Student: The target is a YCII-related domain-containing protein, with this sequence: MKEFALIFRLKDISDFKPSPEQMQERMNWLGGIAAQNKIVDKGNTLLPSPESAKTIQPNNVVTDGPYTEIKEFISGYLVVKAENIEEAVEMAKGNPIFDQVGGSIEVREVLKRD

The starting binder is a nanobody: QVQLQESGGGLVQPGGSLRLSCAASGFIFSTGVMSWVRQAPGEGREWVSYINMGSGYTYYARSVKGRFTIARDNVKNTLYLLMDSLKSDDTAVYYCARTVMSVYTGEITIHWGQGTQVTVSS

Folding the sequences together gives this model.
């Protein structure tokens, strides 16, 4: 099986803190992946505040907060296993982030090293 | 204590139908994820379908999609698997399972039923 990173993004920091119901739905979704035995890394939520994130760029430029050139920020990640990217996309479609305006999941195949 | 009891298995001809039931107790039925998993003779367990008990979202293994339907009755605390167009390859012991991930620790807990035999034979 191949491994795929799922990268979660939001457009609005006000959407970052989940309600208890949203948190439970995220755990239920992840539990569905676990029921298939397809979790590689349960991942982490990434804090978006200026105190909790820095961006480093050429010429010693350091800015507070996450990289937001596309007016989005990464809110979290995890790694799953699947036969192919189409399966990984299908696994991602049930995620509650799609109930939020501007929420997205980027699916990226993990390079296997020789 | 979580208890899961499957029923409704039996002998059926190819192309036939069966409905499996899983009576559940010892937890809040509308929480977590419930699954059907099967084990053919001499093989490992194969995941069949799950339902997110909160959202109602369902997902199926490719081998059963379009033929099987997972459903629930929250009043009777019962999970169902409606199996149509059965094939000999569907012969297995079918297990009901409940999967919970702790918000606190991330620990995954799986509770299993006893299983019910489904045999598809002409």

Where do they meet?

Tutor: On a mostly helical surface. The binder's CDR3 lies against target M23, M27, L30, G31 and A34, while CDR2 reaches target E25, N28, G32, Q36, E90 and G94. Numbering runs sequentially along each chain, without an antibody scheme, and every mutation is in the binder. All structures and outcomes here are computed, and none has been checked by experiment.

Student: In the first trial, does Y57→F make the association less stable?

Tutor: No, predicted stability is about the same. This CDR2 ring still rests on target G94 without its hydroxyl, and also touches target K93. The starting design remains our reference, the best so far, on which the next trial builds.

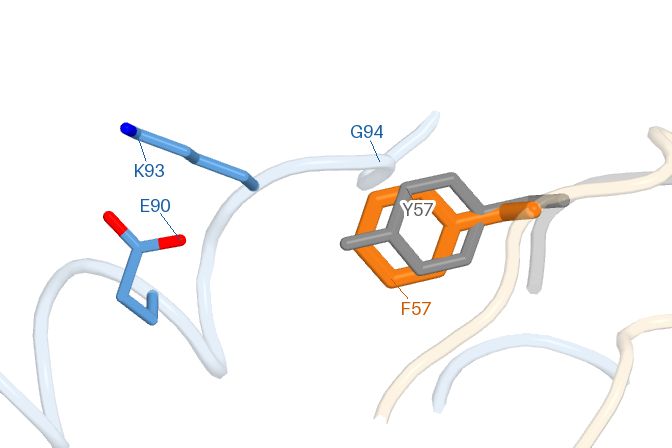
Y57→F beside target E90, K93 and G94, with the old side chain gray, the new one orange and target residues blue. Here and below, any dashes link polar atoms that lie close in one sampled model; the discussion ignores those that don't recur across predictions.

Student: How does I108→L alter the interaction?

Tutor: The predicted interaction is enhanced, and this becomes the reference. In CDR3, isoleucine touches target A34, whereas leucine covers target G31 too. Branching farther from the backbone may help it fit over these small residues. Elsewhere, binder W47 gains target A35 and binder Y59 hydrogen-bonds to target E87, although binder G106 loses its backbone bond to target K42.

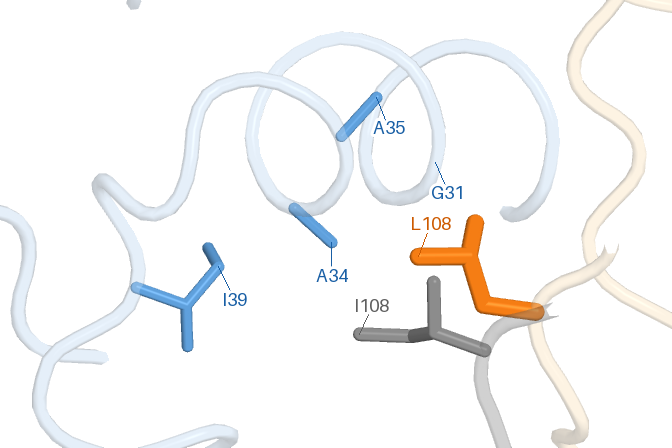
I108→L beside target G31, A34, A35 and I39.

Student: Might V103→K be expected to bind more poorly?

Tutor: No; binding should be similar, so the reference stays. This CDR3 position trades contact with target M27 for target M23, plausibly an even exchange.

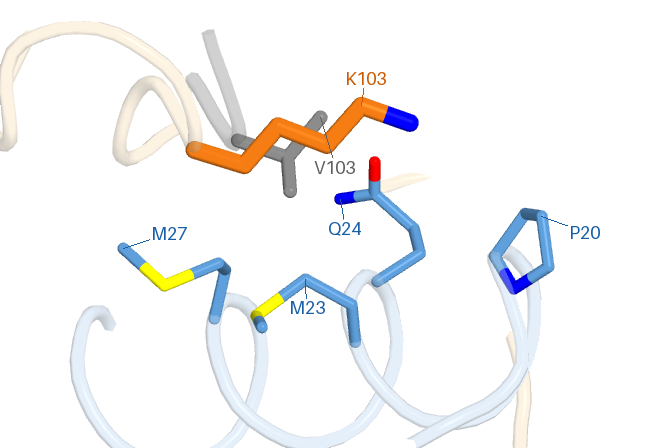
V103→K beside target P20, M23, Q24 and M27.

Student: Do G32→N and Y57→E together make the association less stable?

Tutor: Yes, far less stable in the prediction, with no reliable pose. In the reference, binder G32 in CDR1 only grazes target N28, while binder Y57 lies on target K93 and G94 and hydrogen-bonds to the target's E90 backbone. Replacing that ring with an acid near a glutamate may be costly, but so may enlarging the glycine. Neither mutation is kept.

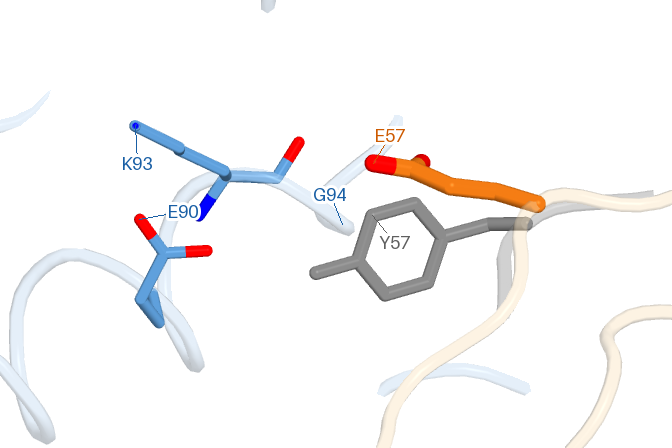
Y57→E, laid onto the reference pose, near target E90, K93 and G94.

Student: What do Y50→I and L108→D do to the interaction?

Tutor: It is predicted to be greatly diminished, and the binder cannot be placed with confidence, so both are dropped. Binder Y50 in CDR2 normally covers target G32, and binder L108 covers target G31 and A34. Burying aspartate on that nonpolar patch is a likely penalty, though the pair doesn't isolate it.

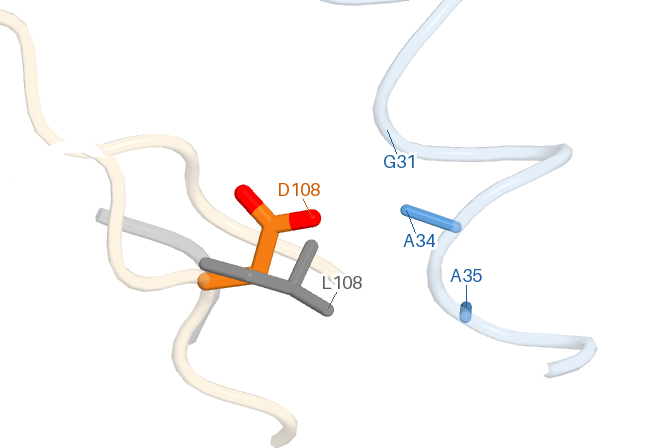
L108→D, laid onto the reference pose, near target G31, A34 and A35.

Student: Might a variant with G32→E, Y57→N, Y59→S and L108→Y bind more poorly?

Tutor: Yes, much poorer binding is expected, with no dependable arrangement. It removes the ring lying on target K93 and G94 and the tyrosine bonded to target E87, while enlarging binder positions 32 and 108. Lost packing and crowding could both contribute. The reference stands.

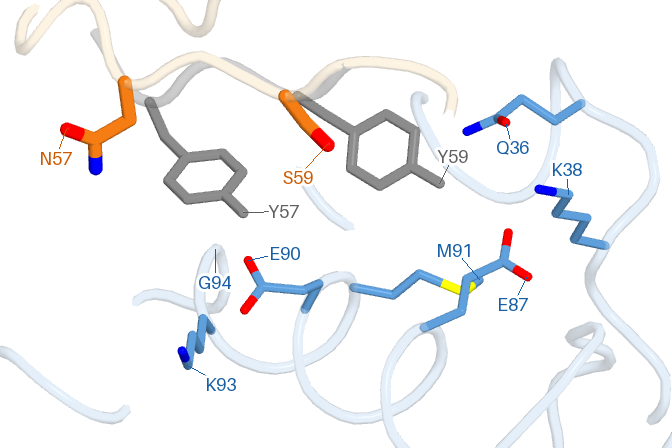
Y59→S and Y57→N, laid onto the reference pose, near target E87, E90, M91, K93 and G94.

Student: Do G54→S, S102→N, G106→D and L108→I destabilize the association?

Tutor: Yes, the modelled association is less stable, and none is kept. Binder S54 gains hydrogen bonds to target E25 and N28, and binder D106 a backbone bond to target K42, while binder N102 makes no lasting contact. But binder I108 loses target G31, and binder W47 and I110 lose target A35. Given the earlier leucine result, that packing may matter more than the added bonds.

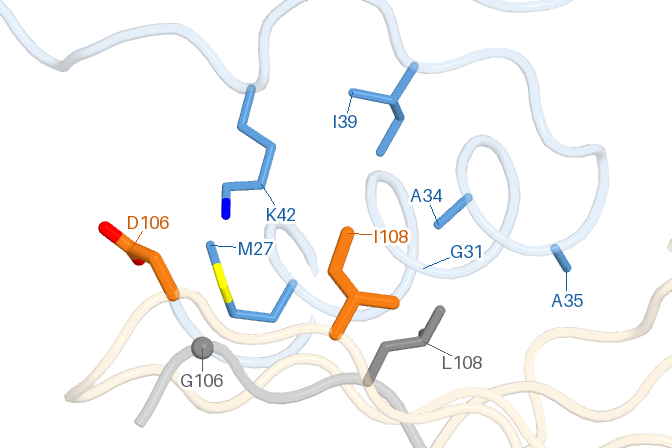
L108→I and G106→D beside target M27, G31, A34, A35 and K42.

Student: How do N52→D and I110→L alter the interaction?

Tutor: It is sharply diminished in the prediction, leaving no trustworthy pose, so the reference holds. There, binder N52 in CDR2 hydrogen-bonds to target E25 and N28, and binder I110 in CDR3 touches target A35. Aspartate lacks the amide's hydrogen-bond donor and could repel target E25, though the reshaped side chain at binder 110 may share the blame.

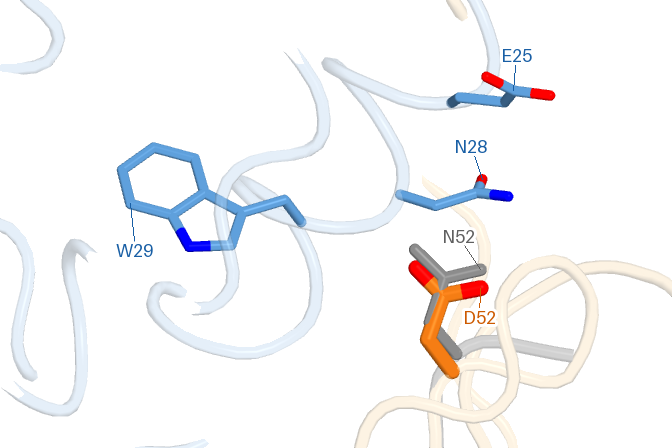
N52→D beside target E25, N28 and W29.

Student: Would V103→Y be expected to bind more poorly?

Tutor: No; predicted binding is similar, and the reference is unchanged. Tyrosine spreads beyond target M27 to P20, M23 and Q24, and binder residues 101 and 103 gain backbone bonds to target Q24. However, binder N52 loses its hydrogen bonds to target E25 and N28, perhaps cancelling the gain.

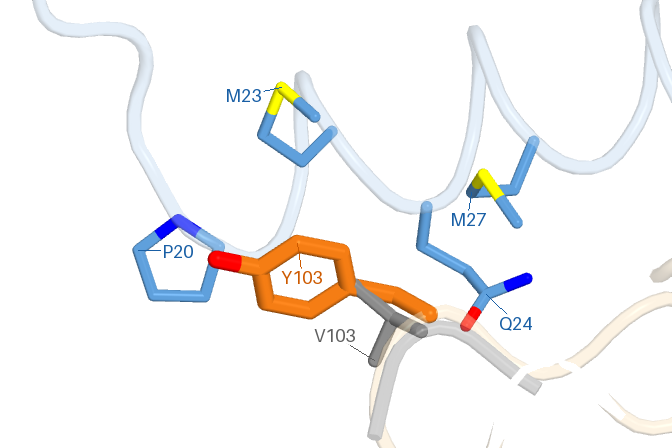
V103→Y beside target P20, M23, Q24 and M27.

Student: Do G32→F, Y57→R, V103→I and G106→L make the association less stable?

Tutor: Yes, it is computed to be far less stable, with no convincing pose, and all are discarded. Binder glycines that only brush target N28, M27 and K42 become bulky, and the ring on target K93 and G94 becomes a flexible cation. Either change looks more disruptive than isoleucine beside target M27, but their effects can't be separated.

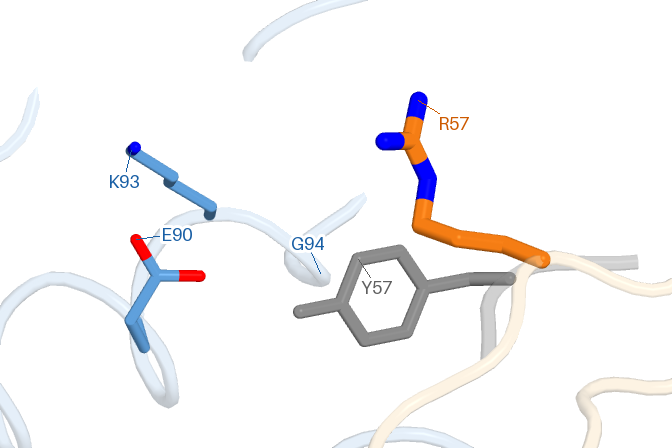
Y57→R, laid onto the reference pose, near target E90, K93 and G94.

Student: How do Y50→I, S55→T, Y57→F and V103→K change the interaction?

Tutor: The predicted interaction is enhanced, and all enter the reference. Binder position 50 shifts from target G32 to Q36, binder K103 meets target M23 and Q24 instead of M27, and binder M101 gains a backbone bond to target Q24. Binder F57 stays on target K93 and G94. Yet hydrogen bonds from binder 52, 55 and 57 to target N28, E25 and E90, respectively, disappear, so the contacts don't clearly explain the improvement.

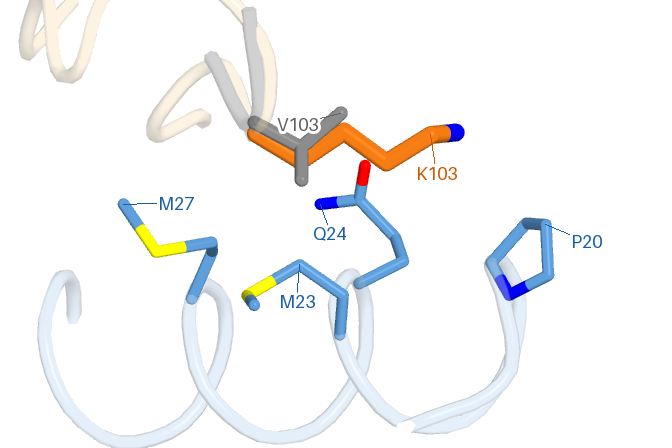
V103→K beside target P20, M23, Q24 and M27.

Student: Might M101→F with K103→S bind more poorly?

Tutor: No; binding should be about the same, and the reference stays. In CDR3, phenylalanine covers target M27, L30 and G31 just as methionine does, suggesting that either hydrophobic side chain suits this patch. Serine keeps target M23 and Q24, adding contact with target M27 and hydrogen bonds to target Q24, without a net benefit.

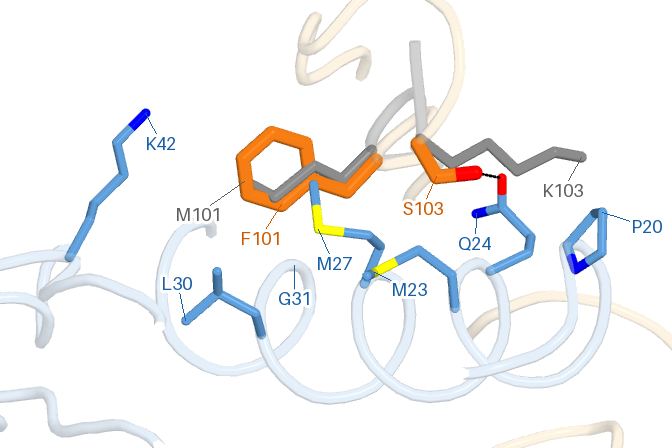
M101→F and K103→S beside target M23, Q24, M27, L30 and G31.

Student: Do G32→D, V33→E, I50→L and S102→R make the association less stable?

Tutor: Yes, predicted stability falls steeply and no reliable placement emerges, so none carries forward. In the reference, binder V33 in CDR1 sits on target N28 and binder I50 on target Q36, while binder G32 and S102 hardly reach the target. New charges so near the helix may be hard to accommodate, but no single cause is established.

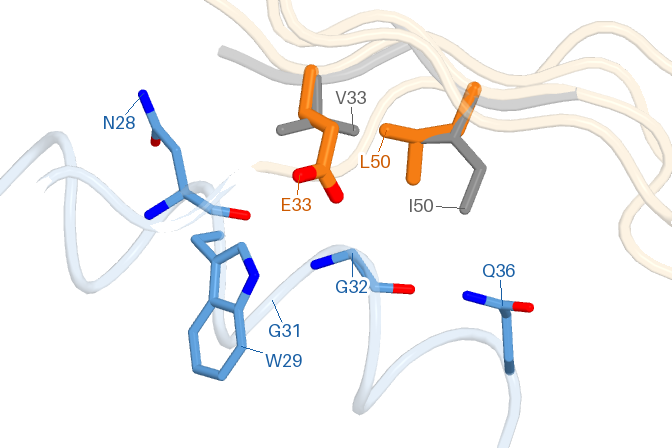
I50→L and V33→E, laid onto the reference pose, near target N28, W29, G31, G32 and Q36.

Student: What effect do I50→Y and N52→H have on the interaction?

Tutor: It is enhanced in the prediction, making this the reference. Where asparagine hydrogen-bonds to target E25, histidine bonds to that residue's backbone and nestles against target E25, N28, W29 and P96. Binder T55 also gains target P96, and binder M101 a backbone bond to target N28. The restored tyrosine only skims target I33 and Q36, so histidine's compact polar ring seems the likelier contributor, though it isn't tested alone.

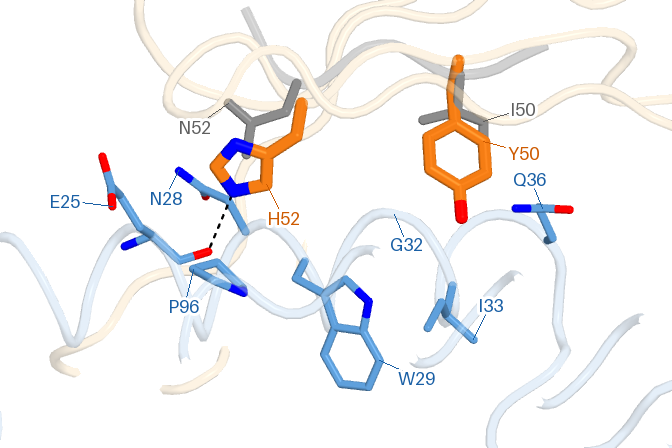
N52→H and I50→Y beside target E25, N28, W29, I33, Q36 and P96.

Student: Might M101→F with L108→Q be expected to bind more poorly?

Tutor: Yes, far poorer binding is expected, without a credible pose, and the reference holds. Phenylalanine is tolerated against target M27, L30 and G31 in an earlier combination. Suspicion therefore falls on glutamine, which brings a polar amide to where leucine covers target G31 and A34.

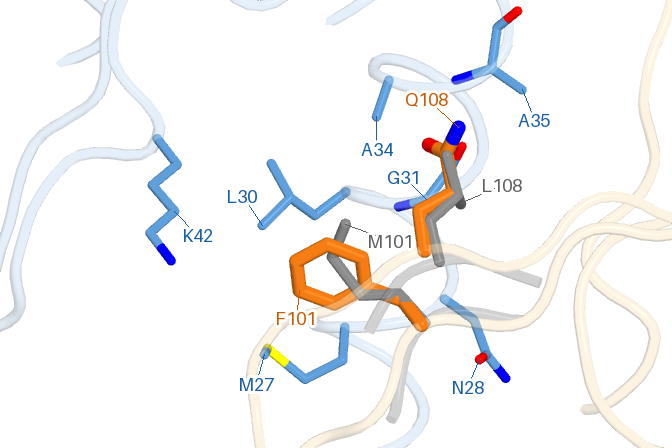
M101→F and L108→Q beside target M27, L30, G31, A34 and A35.

Student: Do F57→E and S102→A destabilize the association?

Tutor: Yes, severely in the model, which leaves the pose uncertain. Neither is kept. Binder S102 only grazes target Q24 and M27, so the likelier cause is exchanging the ring on target K93 and G94 for a negative charge near target E90 and D99.

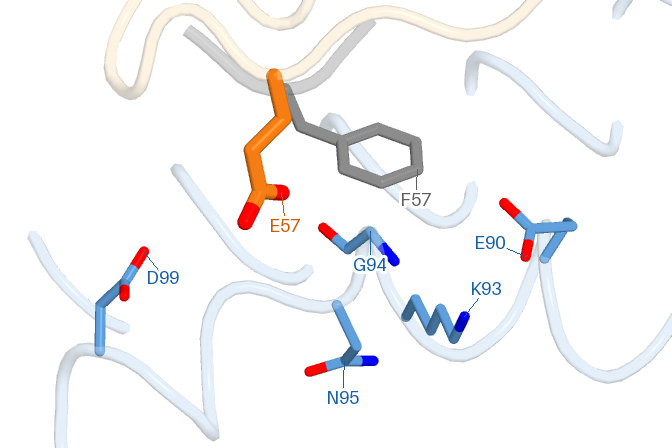
F57→E, laid onto the reference pose, near target E90, K93, G94 and D99.

Student: How do V33→S, H52→Y, T99→N and M101→I alter the interaction?

Tutor: The predicted interaction is greatly diminished, with no settled pose, so the reference stays. All these binder positions press on the same helix: V33 on target N28 and G32, H52 around target W29, T99 on target G31, and M101 on target M27, L30 and G31. Changing their shapes together probably spoils a close fit.

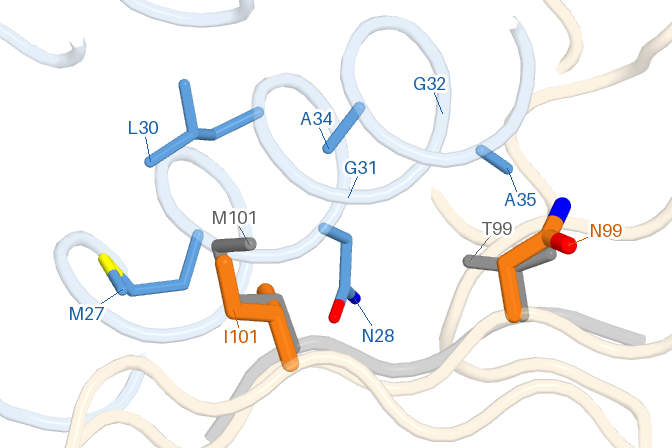
M101→I and T99→N beside target M27, N28, L30, G31 and G32.

Student: Might Y50→D, G54→L, K103→Q and L108→N give poorer binding?

Tutor: Yes, much poorer binding is predicted, with no dependable pose, and none is adopted. In the reference, binder Y50 and G54 make only glancing contact, while binder K103 lies along target P20, M23 and Q24. Asparagine again puts a polar group by target G31 and A34, though the added charge and bulk in CDR2 could also hurt.

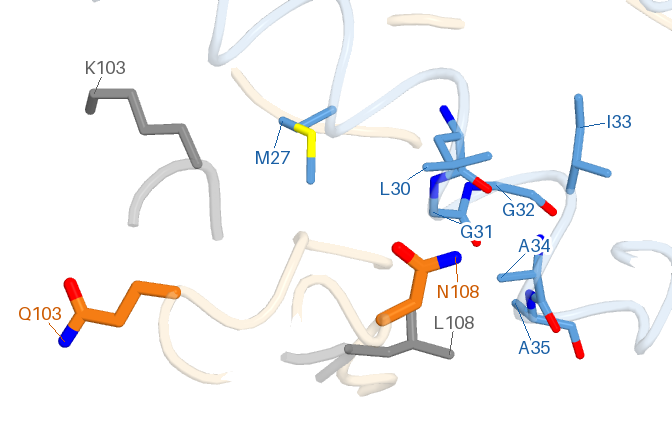
K103→Q and L108→N, laid onto the reference pose, near target M27, L30, G31, A34 and A35.

Student: Which design is best overall?

Tutor: The one carrying N52→H, S55→T, Y57→F, V103→K and I108→L. It is predicted to bind far better than the start, with a confidently modelled interface. Its sequence is: QVQLQESGGGLVQPGGSLRLSCAASGFIFSTGVMSWVRQAPGEGREWVSYIHMGTGFTYYARSVKGRFTIARDNVKNTLYLLMDSLKSDDTAVYYCARTVMSKYTGELTIHWGQGTQVTVSS

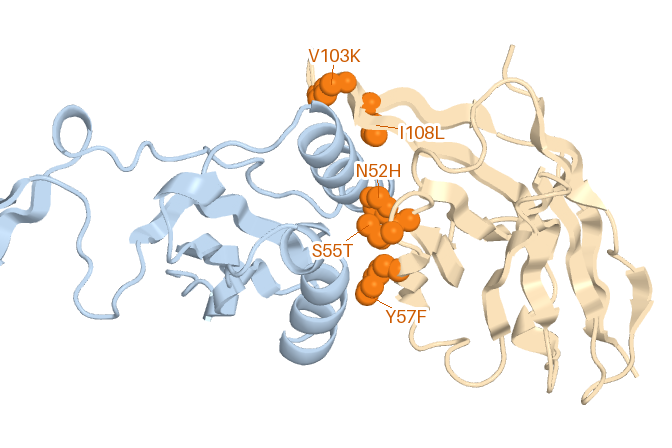
The final complex, with the target pale blue, the binder pale orange and side chains that differ from the start as orange spheres.

Student: What does this target want from a binder?

Tutor: The predictions favor close, largely nonpolar packing over target M27, L30, G31, A34 and A35. That means leucine at binder 108, the only mutation to help on its own, and methionine or perhaps phenylalanine at 101. Binder V33, W47, T99 and I110 complete the cover of that helix.

In CDR2, they favor histidine at 52 against target E25, N28, W29 and P96, seen together with binder Y50, and an aromatic ring at 57 over target K93 and G94. Binder T55 touches target P96, and binder Y59 hydrogen-bonds to target E87. Binder 103 is permissive, accepting valine, lysine, tyrosine or serine.

They disfavor variants with polar or charged residues at binder 108, no ring at 57, aspartate at 52, or a replacement for the binder's G32, although each warning comes from combined mutations. Extra hydrogen bonds alone don't ensure better predicted binding, particularly when packing is lost.